Substitutions in a nanobody against a Bilophila RelE/ParE family toxin

The target is a type II toxin-antitoxin system RelE/ParE family toxin from Bilophila: MSADQYYKVNWLRLALRDMREIATYIAQDSPKAGKAVVERIWQEGQRLCSLADRGRPGRVPGTRELVLDGLPYFLAYRVKGRTVQILRVIHTSRQWPLQ

The starting nanobody, numbered sequentially along the chain, is: QVQLQESGGGLEQPGGSLRLSCATSGVDFSNNAVGWYRQAPGKQRELVATFYFGTITDYADFVEGRFTISRDNAKNTVYLQMNGLRPEDTAVYYCHAIEYRFGRLTKERYWGQGTQVTVSS

A model of the two together, with the target as the first chain:
Amino acid sequence: MSADQYYKVNWLRLALRDMREIATYIAQDSPKAGKAVVERIWQEGQRLCSLADRGRPGRVPGTRELVLDGLPYFLAYRVKGRTVQILRVIHTSRQWPLQ
Amino acid sequence: QVQLQESGGGLEQPGGSLRLSCATSGVDFSNNAVGWYRQAPGKQRELVATFYFGTITDYADFVEGRFTISRDNAKNTVYLQMNGLRPEDTAVYYCHAIEYRFGRLTKERYWGQGTQVTVSS
């Protein structure tokens, strides 16, 4: 772990709501898969504490987007001081920014 | 158009092995679920094993490590390796796909024709 690049990761309320909706949708078919998907999303988001620059410049100015390997989702986030703020969890096929 | 075609069923003795294949077309494994269900006479269809998004698996408890789901992306084929077969594994095994439509929050389900697996006692 590099001590030079440590950020606090803060999941905003809408991102948490996105995760609950994803879990519910998939859990209709498999409770295990629903749980596994959100656990992986959470883990990948937490890694931004040391990988804040990994995401690409986002479609919304001032944000970045991290496509999640092995899942059809991306995180929309921004860096504010030493904090990564995770704004939304969006399916890669969905229109972003949302209307 | 999603199409699913199973093969590899047959008659086996207890403790034996079979490998089922599901040739798929029109399925994007990274955005969908593909796997296996079974239906024994007089029972409802039940999950055996399914991939979600090509990476996450769900095995039914009765599998108990005896069956393994796998895939070959180059051949667009999903497999079920069945070891340690028991008479209660006798059923029609169906390939099953779920196409998730996240923009409209709807999903479509597809079934193959089924392949019979019979395990004699």

All structures and binding effects here are computed predictions, and none is an experimental measurement.

Mutant 1. Q: The starting nanobody is the first baseline. What happens with phenylalanine in place of Tyr52 and leucine in place of Phe53, both in CDR2? A: Computed binding goes up, and this mutant becomes the baseline. Without the hydroxyl, the ring at 52 still lies against target Ser30 and Ala33 and adds Asp29. Leu53 keeps phenylalanine's nonpolar partners, target Ile26, Val37 and Pro72, while binder Asn31 gains a hydrogen bond to target His91. Trimmer side chains may fit this largely hydrophobic patch better.

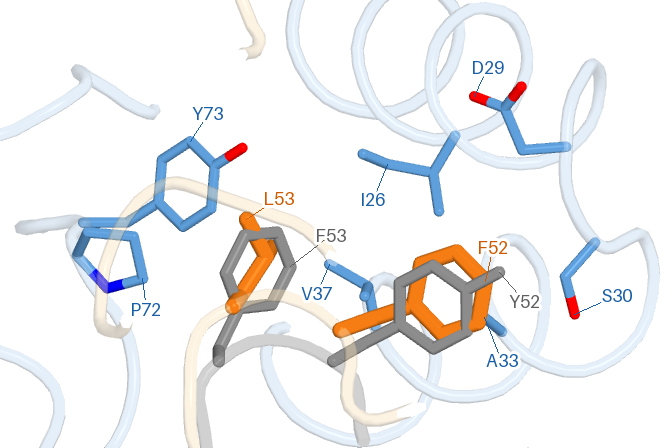
Phe52 and Leu53 near target Ile26, Asp29, Ala33, Val37 and Pro72, with old side chains gray, new ones orange and target residues blue. Here and below, any dashes link polar atoms that lie close in one sampled model; the description keeps to bonds found in a majority of the models.

Mutant 2. Q: What about phenylalanine in place of Tyr100 and lysine in place of Arg109, in CDR3? A: Computed binding stays about level, so the baseline stands. Phe100 still touches target Tyr25 and Ile26 but gives up tyrosine's hydrogen bond to Asp29. Lys109 preserves the salt bridge to that aspartate. The hydroxyl therefore looks dispensable, and either positive side chain may serve at 109.

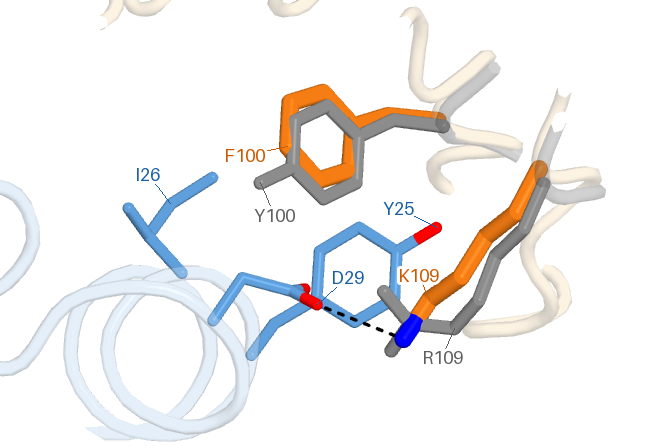
Phe100 and Lys109 with target Tyr25, Ile26 and Asp29.

Mutant 3. Q: How does the nanobody fare with valine in place of Tyr100 and tyrosine in place of Lys107? A: The pair is predicted to weaken binding greatly, and no reliable complex emerges. In the baseline, Lys107 grips a target helix, lying along Tyr25, hydrogen bonding to its backbone and to Gln28, and forming a salt bridge with Asp29. Tyrosine cannot supply that charge, and valine has less reach than the ring at 100. Either loss could matter.

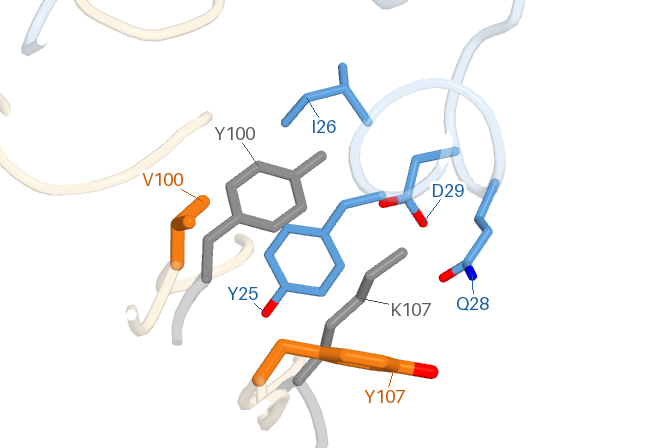
Val100 and Tyr107, overlaid on the baseline pose, with target Tyr25, Ile26, Gln28 and Asp29.

Mutant 4. Q: What follows from isoleucine in place of Arg101 and asparagine in place of Phe102? A: Computed binding goes down. The backbone hydrogen bond from 101 to target Tyr25 disappears. Asn102 touches target Tyr73 and His91 but leaves Tyr25 and Ile26, which the phenylalanine ring covered. Binder Thr55 also loses its hold on target Gly70. A small polar side chain probably suits this aromatic surface less well.

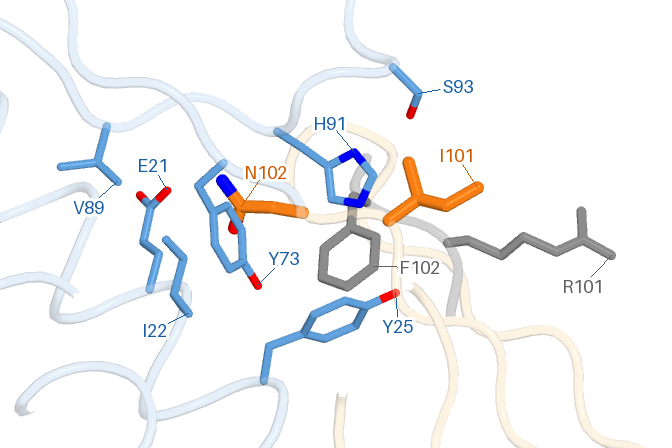
Ile101 and Asn102 near target Tyr25, Tyr73 and His91.

Mutant 5. Q: What is the effect of tryptophan in place of Tyr59, in CDR2, and valine in place of Ile98, in CDR3? A: These substitutions are predicted to diminish binding. Tyr59 hydrogen bonds through its backbone to target Lys32, whereas Trp59 only grazes that residue. The shorter Val98 scarcely reaches target Asp29, against which isoleucine rested. The larger ring may displace the backbone while the shorter chain leaves a gap.

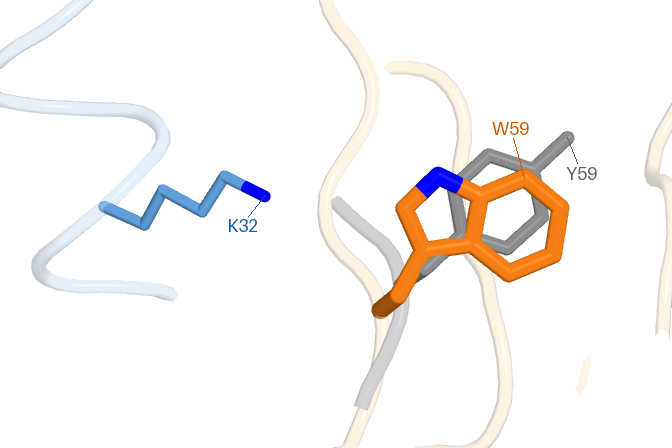
Trp59 beside target Lys32.

Mutant 6. Q: Suppose the nanobody has glycine in place of Ser30, in CDR1, and histidine in place of Tyr100. What changes? A: Computed binding goes up, making this the new baseline. Binder position 30 only brushes target Pro72 before and after. His100 keeps target Tyr25 but drops Ile26 and Asp29, hydrogen bond included, and binder Phe102 also leaves Ile26. The contacts do not explain the gain, and neither substitution can be credited alone.

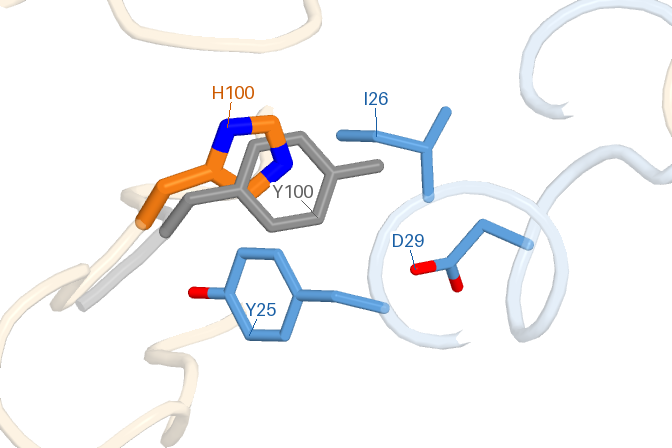
His100 with target Tyr25, Ile26 and Asp29.

Mutant 7. Q: What comes of methionine in place of Gly30 and glutamate in place of His100? A: Computed binding goes down steeply. Met30 settles against target Gly70 and Pro72, while binder Thr55 stops packing against Gly70. Glu100 still touches target Tyr25, but it brings a negative charge into the neighborhood of target Asp29. Repulsion there, or crowding by methionine, may outweigh the added contact.

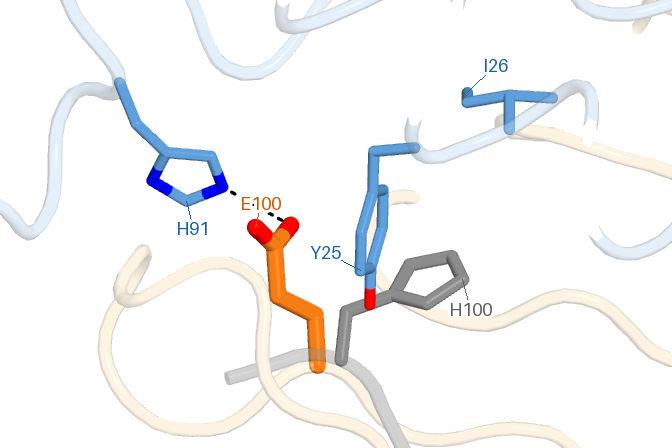
Glu100 near target Tyr25, Ile26 and His91.

Mutant 8. Q: What happens with tyrosine in place of Phe52 and proline in place of Leu105, in CDR3? A: The combination is predicted to weaken binding. Tyr52 retains target Ser30 and Ala33 but loses Asp29, as in the starting nanobody. Leu105 lay against Glu21 and Tyr25 on the target helix, and proline hardly reaches Tyr25. Reduced packing at both sites is a plausible cause, and proline may also constrain the loop.

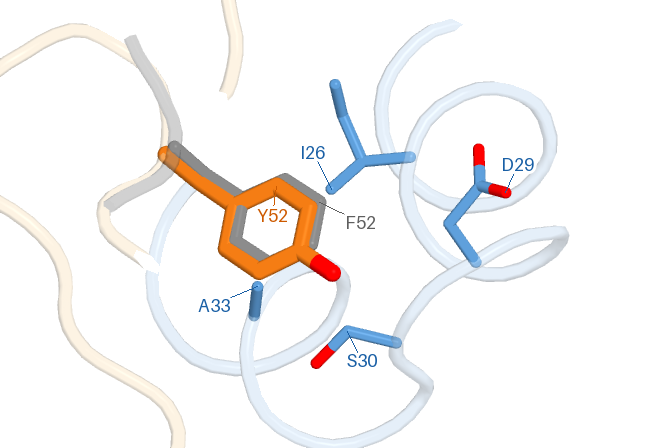
Tyr52 with target Ile26, Asp29, Ser30 and Ala33.

Mutant 9. Q: How does the design respond to glycine in place of both Arg101 and Phe102? A: Computed binding goes down. Position 101 loses its backbone hydrogen bond to target Tyr25, and no ring remains at 102 to meet target Tyr25 and His91. Gly102 makes a backbone hydrogen bond to target Ser93, apparently too little compensation. Adjacent glycines probably also loosen CDR3.

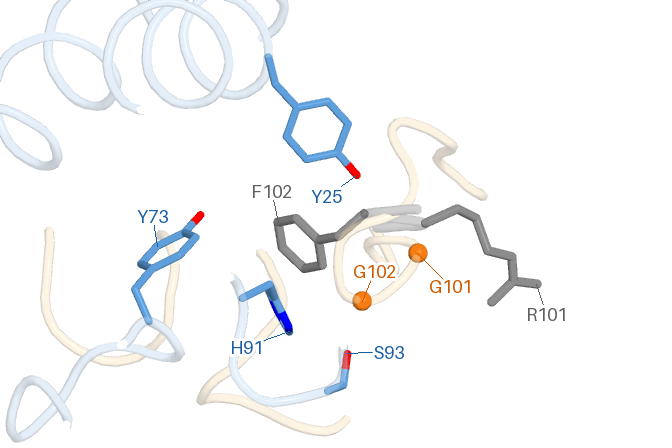
Gly101 and Gly102 near target Tyr25, Tyr73, His91 and Ser93.

Mutant 10. Q: What about tyrosine in place of Thr106 and methionine in place of Lys107? A: Together they are predicted to diminish binding severely, leaving no trustworthy pose. Thr106 used its backbone to hydrogen bond to target Tyr25. Methionine resembles lysine in shape but lacks the charged tip that engages target Gln28 and Asp29. That suggests shape alone is insufficient at 107, though the bulky Tyr106 could also be responsible.

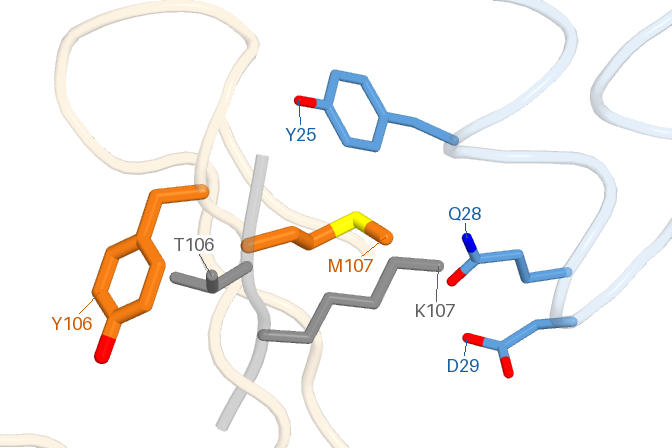
Tyr106 and Met107 with target Tyr25, Gln28 and Asp29.

Mutant 11. Q: What results from phenylalanine in place of Ile98 and aspartate in place of Arg109? A: Computed binding goes down sharply, and the nanobody cannot be placed with confidence. Both original residues meet target Asp29, isoleucine by packing and arginine through a salt bridge. Asp109 would turn attraction into repulsion, unlike the lysine of mutant 2, and Phe98 may crowd the same spot.

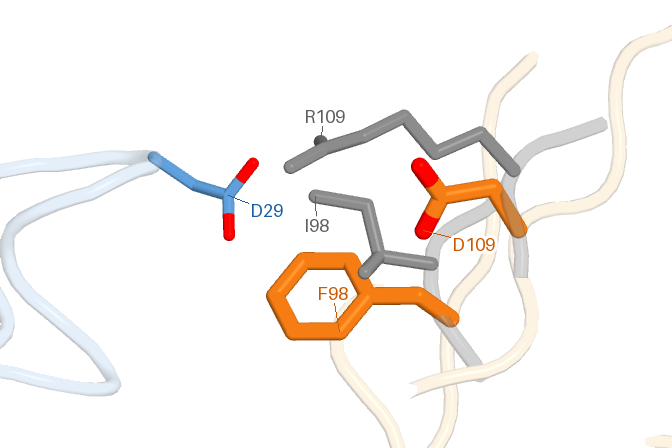
Phe98 and Asp109 with target Asp29.

Mutant 12. Q: What is the result of aspartate in place of Gly30 and tryptophan in place of Lys107? A: A large drop in computed binding follows, with no dependable binding geometry. Gly30 had little contact to lose, though aspartate adds charge and restricts the backbone. Tryptophan is bulky and neutral, so it cannot reproduce lysine's salt bridge to target Asp29. The change at 107 seems the likelier cause.

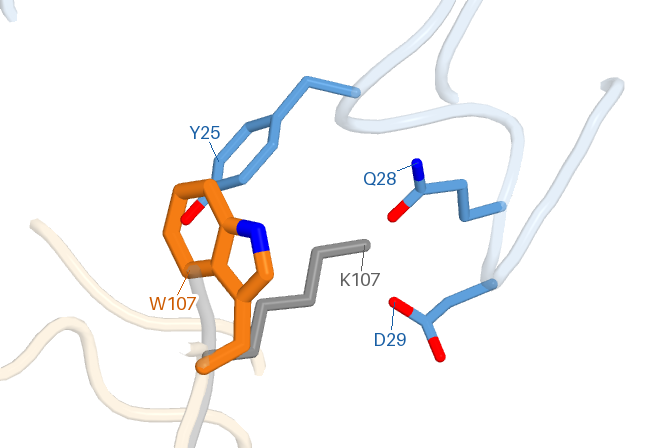
Trp107, overlaid on the baseline pose, with target Tyr25, Gln28 and Asp29.

Mutant 13. Q: What do valine in place of Ile98 and proline in place of Lys107 do? A: They are predicted to weaken binding drastically, and the pose is again uncertain. Proline has neither the reach nor the charge to engage target Gln28 and Asp29 as lysine does. Val98 also appears in mutant 5, where the decline is milder and a pose survives, which points toward position 107.

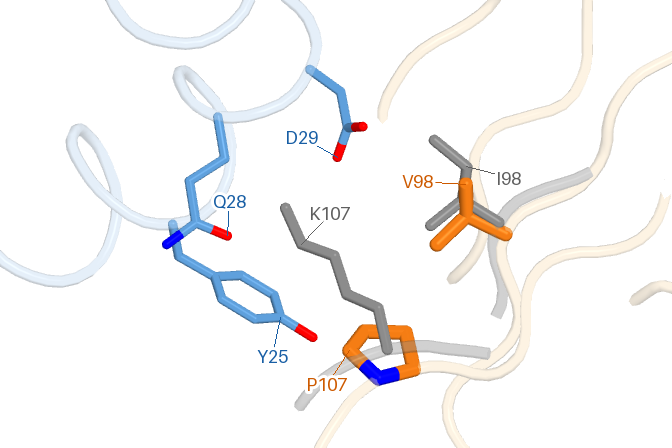
Val98 and Pro107, overlaid on the baseline pose, with target Tyr25, Gln28 and Asp29.

Mutant 14. Q: How do aspartate in place of Phe102 and phenylalanine in place of Leu105 affect the complex? A: Computed binding goes down heavily. Asp102 abandons target Tyr25 and His91 and only skims Arg94, while Phe105 leaves target Glu21 and scarcely meets Tyr25. Binder Asn31 and Arg101 lose their hydrogen bonds to target His91 and Tyr25, respectively. New links, including a salt bridge from binder Arg104 to target Glu21, apparently cannot replace the nonpolar cover around Tyr25.

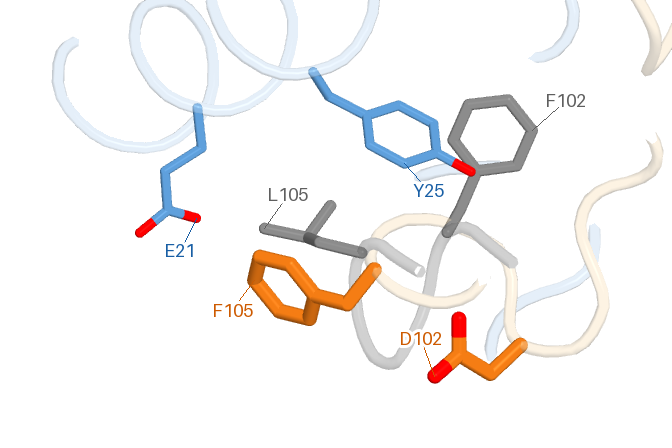
Asp102 and Phe105 near target Glu21 and Tyr25, with the baseline overlaid on the mutant's pose.

Mutant 15. Q: What happens with valine in place of Thr55, in CDR2, and leucine in place of Phe102? A: The pair is predicted to diminish binding greatly. Valine matches threonine's shape but lacks its hydroxyl, and the hydrogen bond to the backbone of target Gly70 disappears. Val55 merely brushes target Arg40, Gly70 and Leu71. Leu102 keeps target His91 but misses Tyr25, suggesting that hydrophobicity alone does not replace the ring.

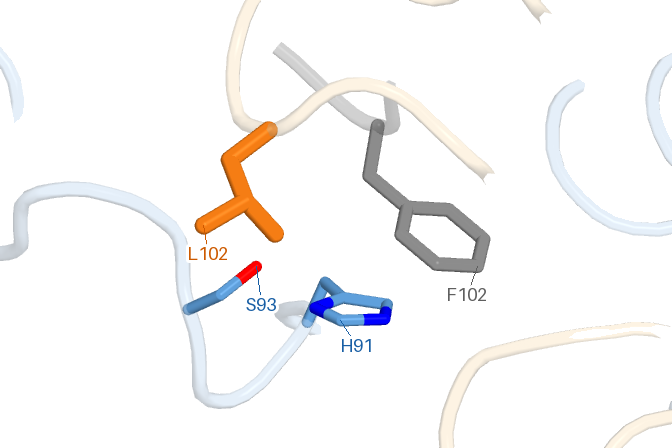
Leu102 near target His91 and Ser93, with the baseline overlaid on the mutant's pose.

Mutant 16. Q: And with tyrosine in place of His100 and leucine in place of Phe102? A: Computed binding goes down. Tyr100 regains target Ile26 and the hydrogen bond to Asp29, while Leu102 touches target His91 and Ser93 but again misses Tyr25. Extra contacts at 100 thus do not guarantee a gain. The decline is milder than in mutant 15, which shares Leu102, hinting that Val55 carries its own cost.

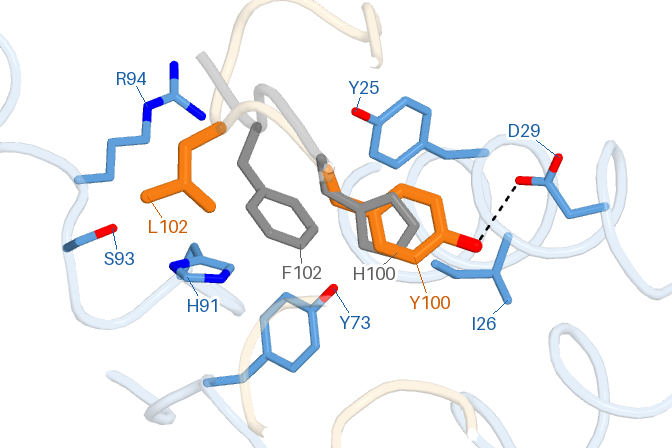
Tyr100 and Leu102 with target Tyr25, Ile26, Asp29, His91 and Ser93.

Mutant 17. Q: What follows from arginine in place of Thr55 and glutamine in place of Gly103, in CDR3? A: These substitutions are predicted to weaken binding substantially. Arg55 trades the hydrogen bond to target Gly70 for one to the backbone of Asp69, and sits close to the like charge of target Arg40. Gln103 hydrogen bonds to the backbone of target Ser93, where glycine only grazed Arg94, but binder Leu53 loses target Ile26. Repulsion and lost packing may outweigh the new bonds.

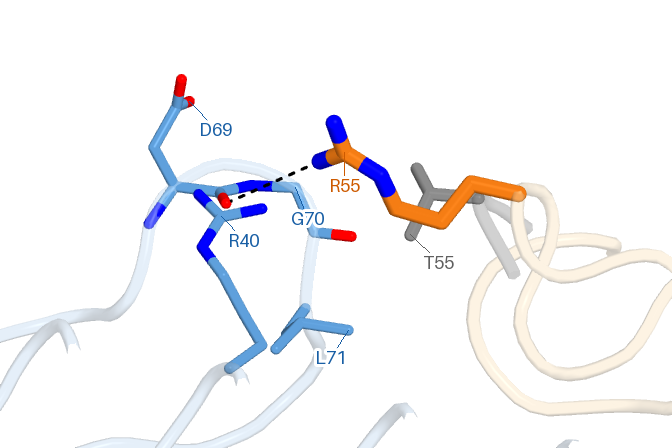
Arg55 with target Arg40, Asp69, Gly70 and Leu71.

The best design overall is mutant 6, which carries Gly30, Phe52, Leu53 and His100. Its computed binding is far above that of the starting nanobody, and its interface is modelled with confidence. Its sequence is: QVQLQESGGGLEQPGGSLRLSCATSGVDFGNNAVGWYRQAPGKQRELVATFFLGTITDYADFVEGRFTISRDNAKNTVYLQMNGLRPEDTAVYYCHAIEHRFGRLTKERYWGQGTQVTVSS

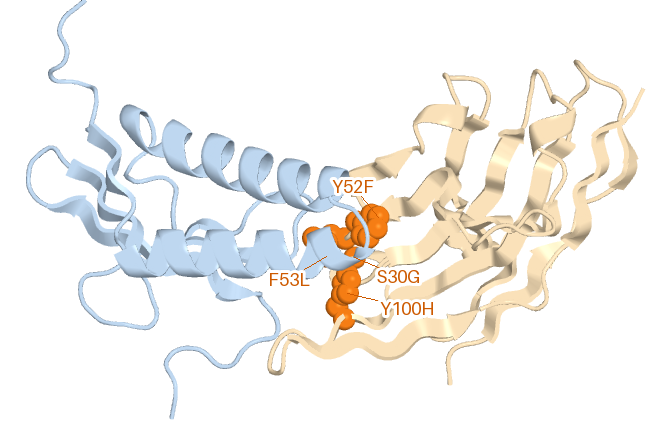
The whole final complex, with the target pale blue, the nanobody pale orange and side chains that differ from the start shown as orange spheres.

Because substitutions come in pairs, preferences at single positions are inferences. The predictions favor a CDR3 that holds the target helix at Tyr25, Gln28 and Asp29. That means lysine at binder position 107, a positive side chain at 109 and isoleucine at 98, with Phe102, Leu105 and a modest ring such as histidine at 100 around target Tyr25.

In CDR2, the predictions favor nonpolar Phe52, Leu53 and Ile56 over the patch formed by target Ile26, Ala33, Val37 and Pro72, and small, polar Thr55 against the backbone of target Gly70. Binder Asp58 and framework Asp61 complement target Lys32, and binder Asn31 hydrogen bonds to target His91. The changes to avoid, on these predictions, are negative charge near target Asp29, positive charge near target Arg40, and loss of the binder's lysine at 107 or its aromatic ring at 102.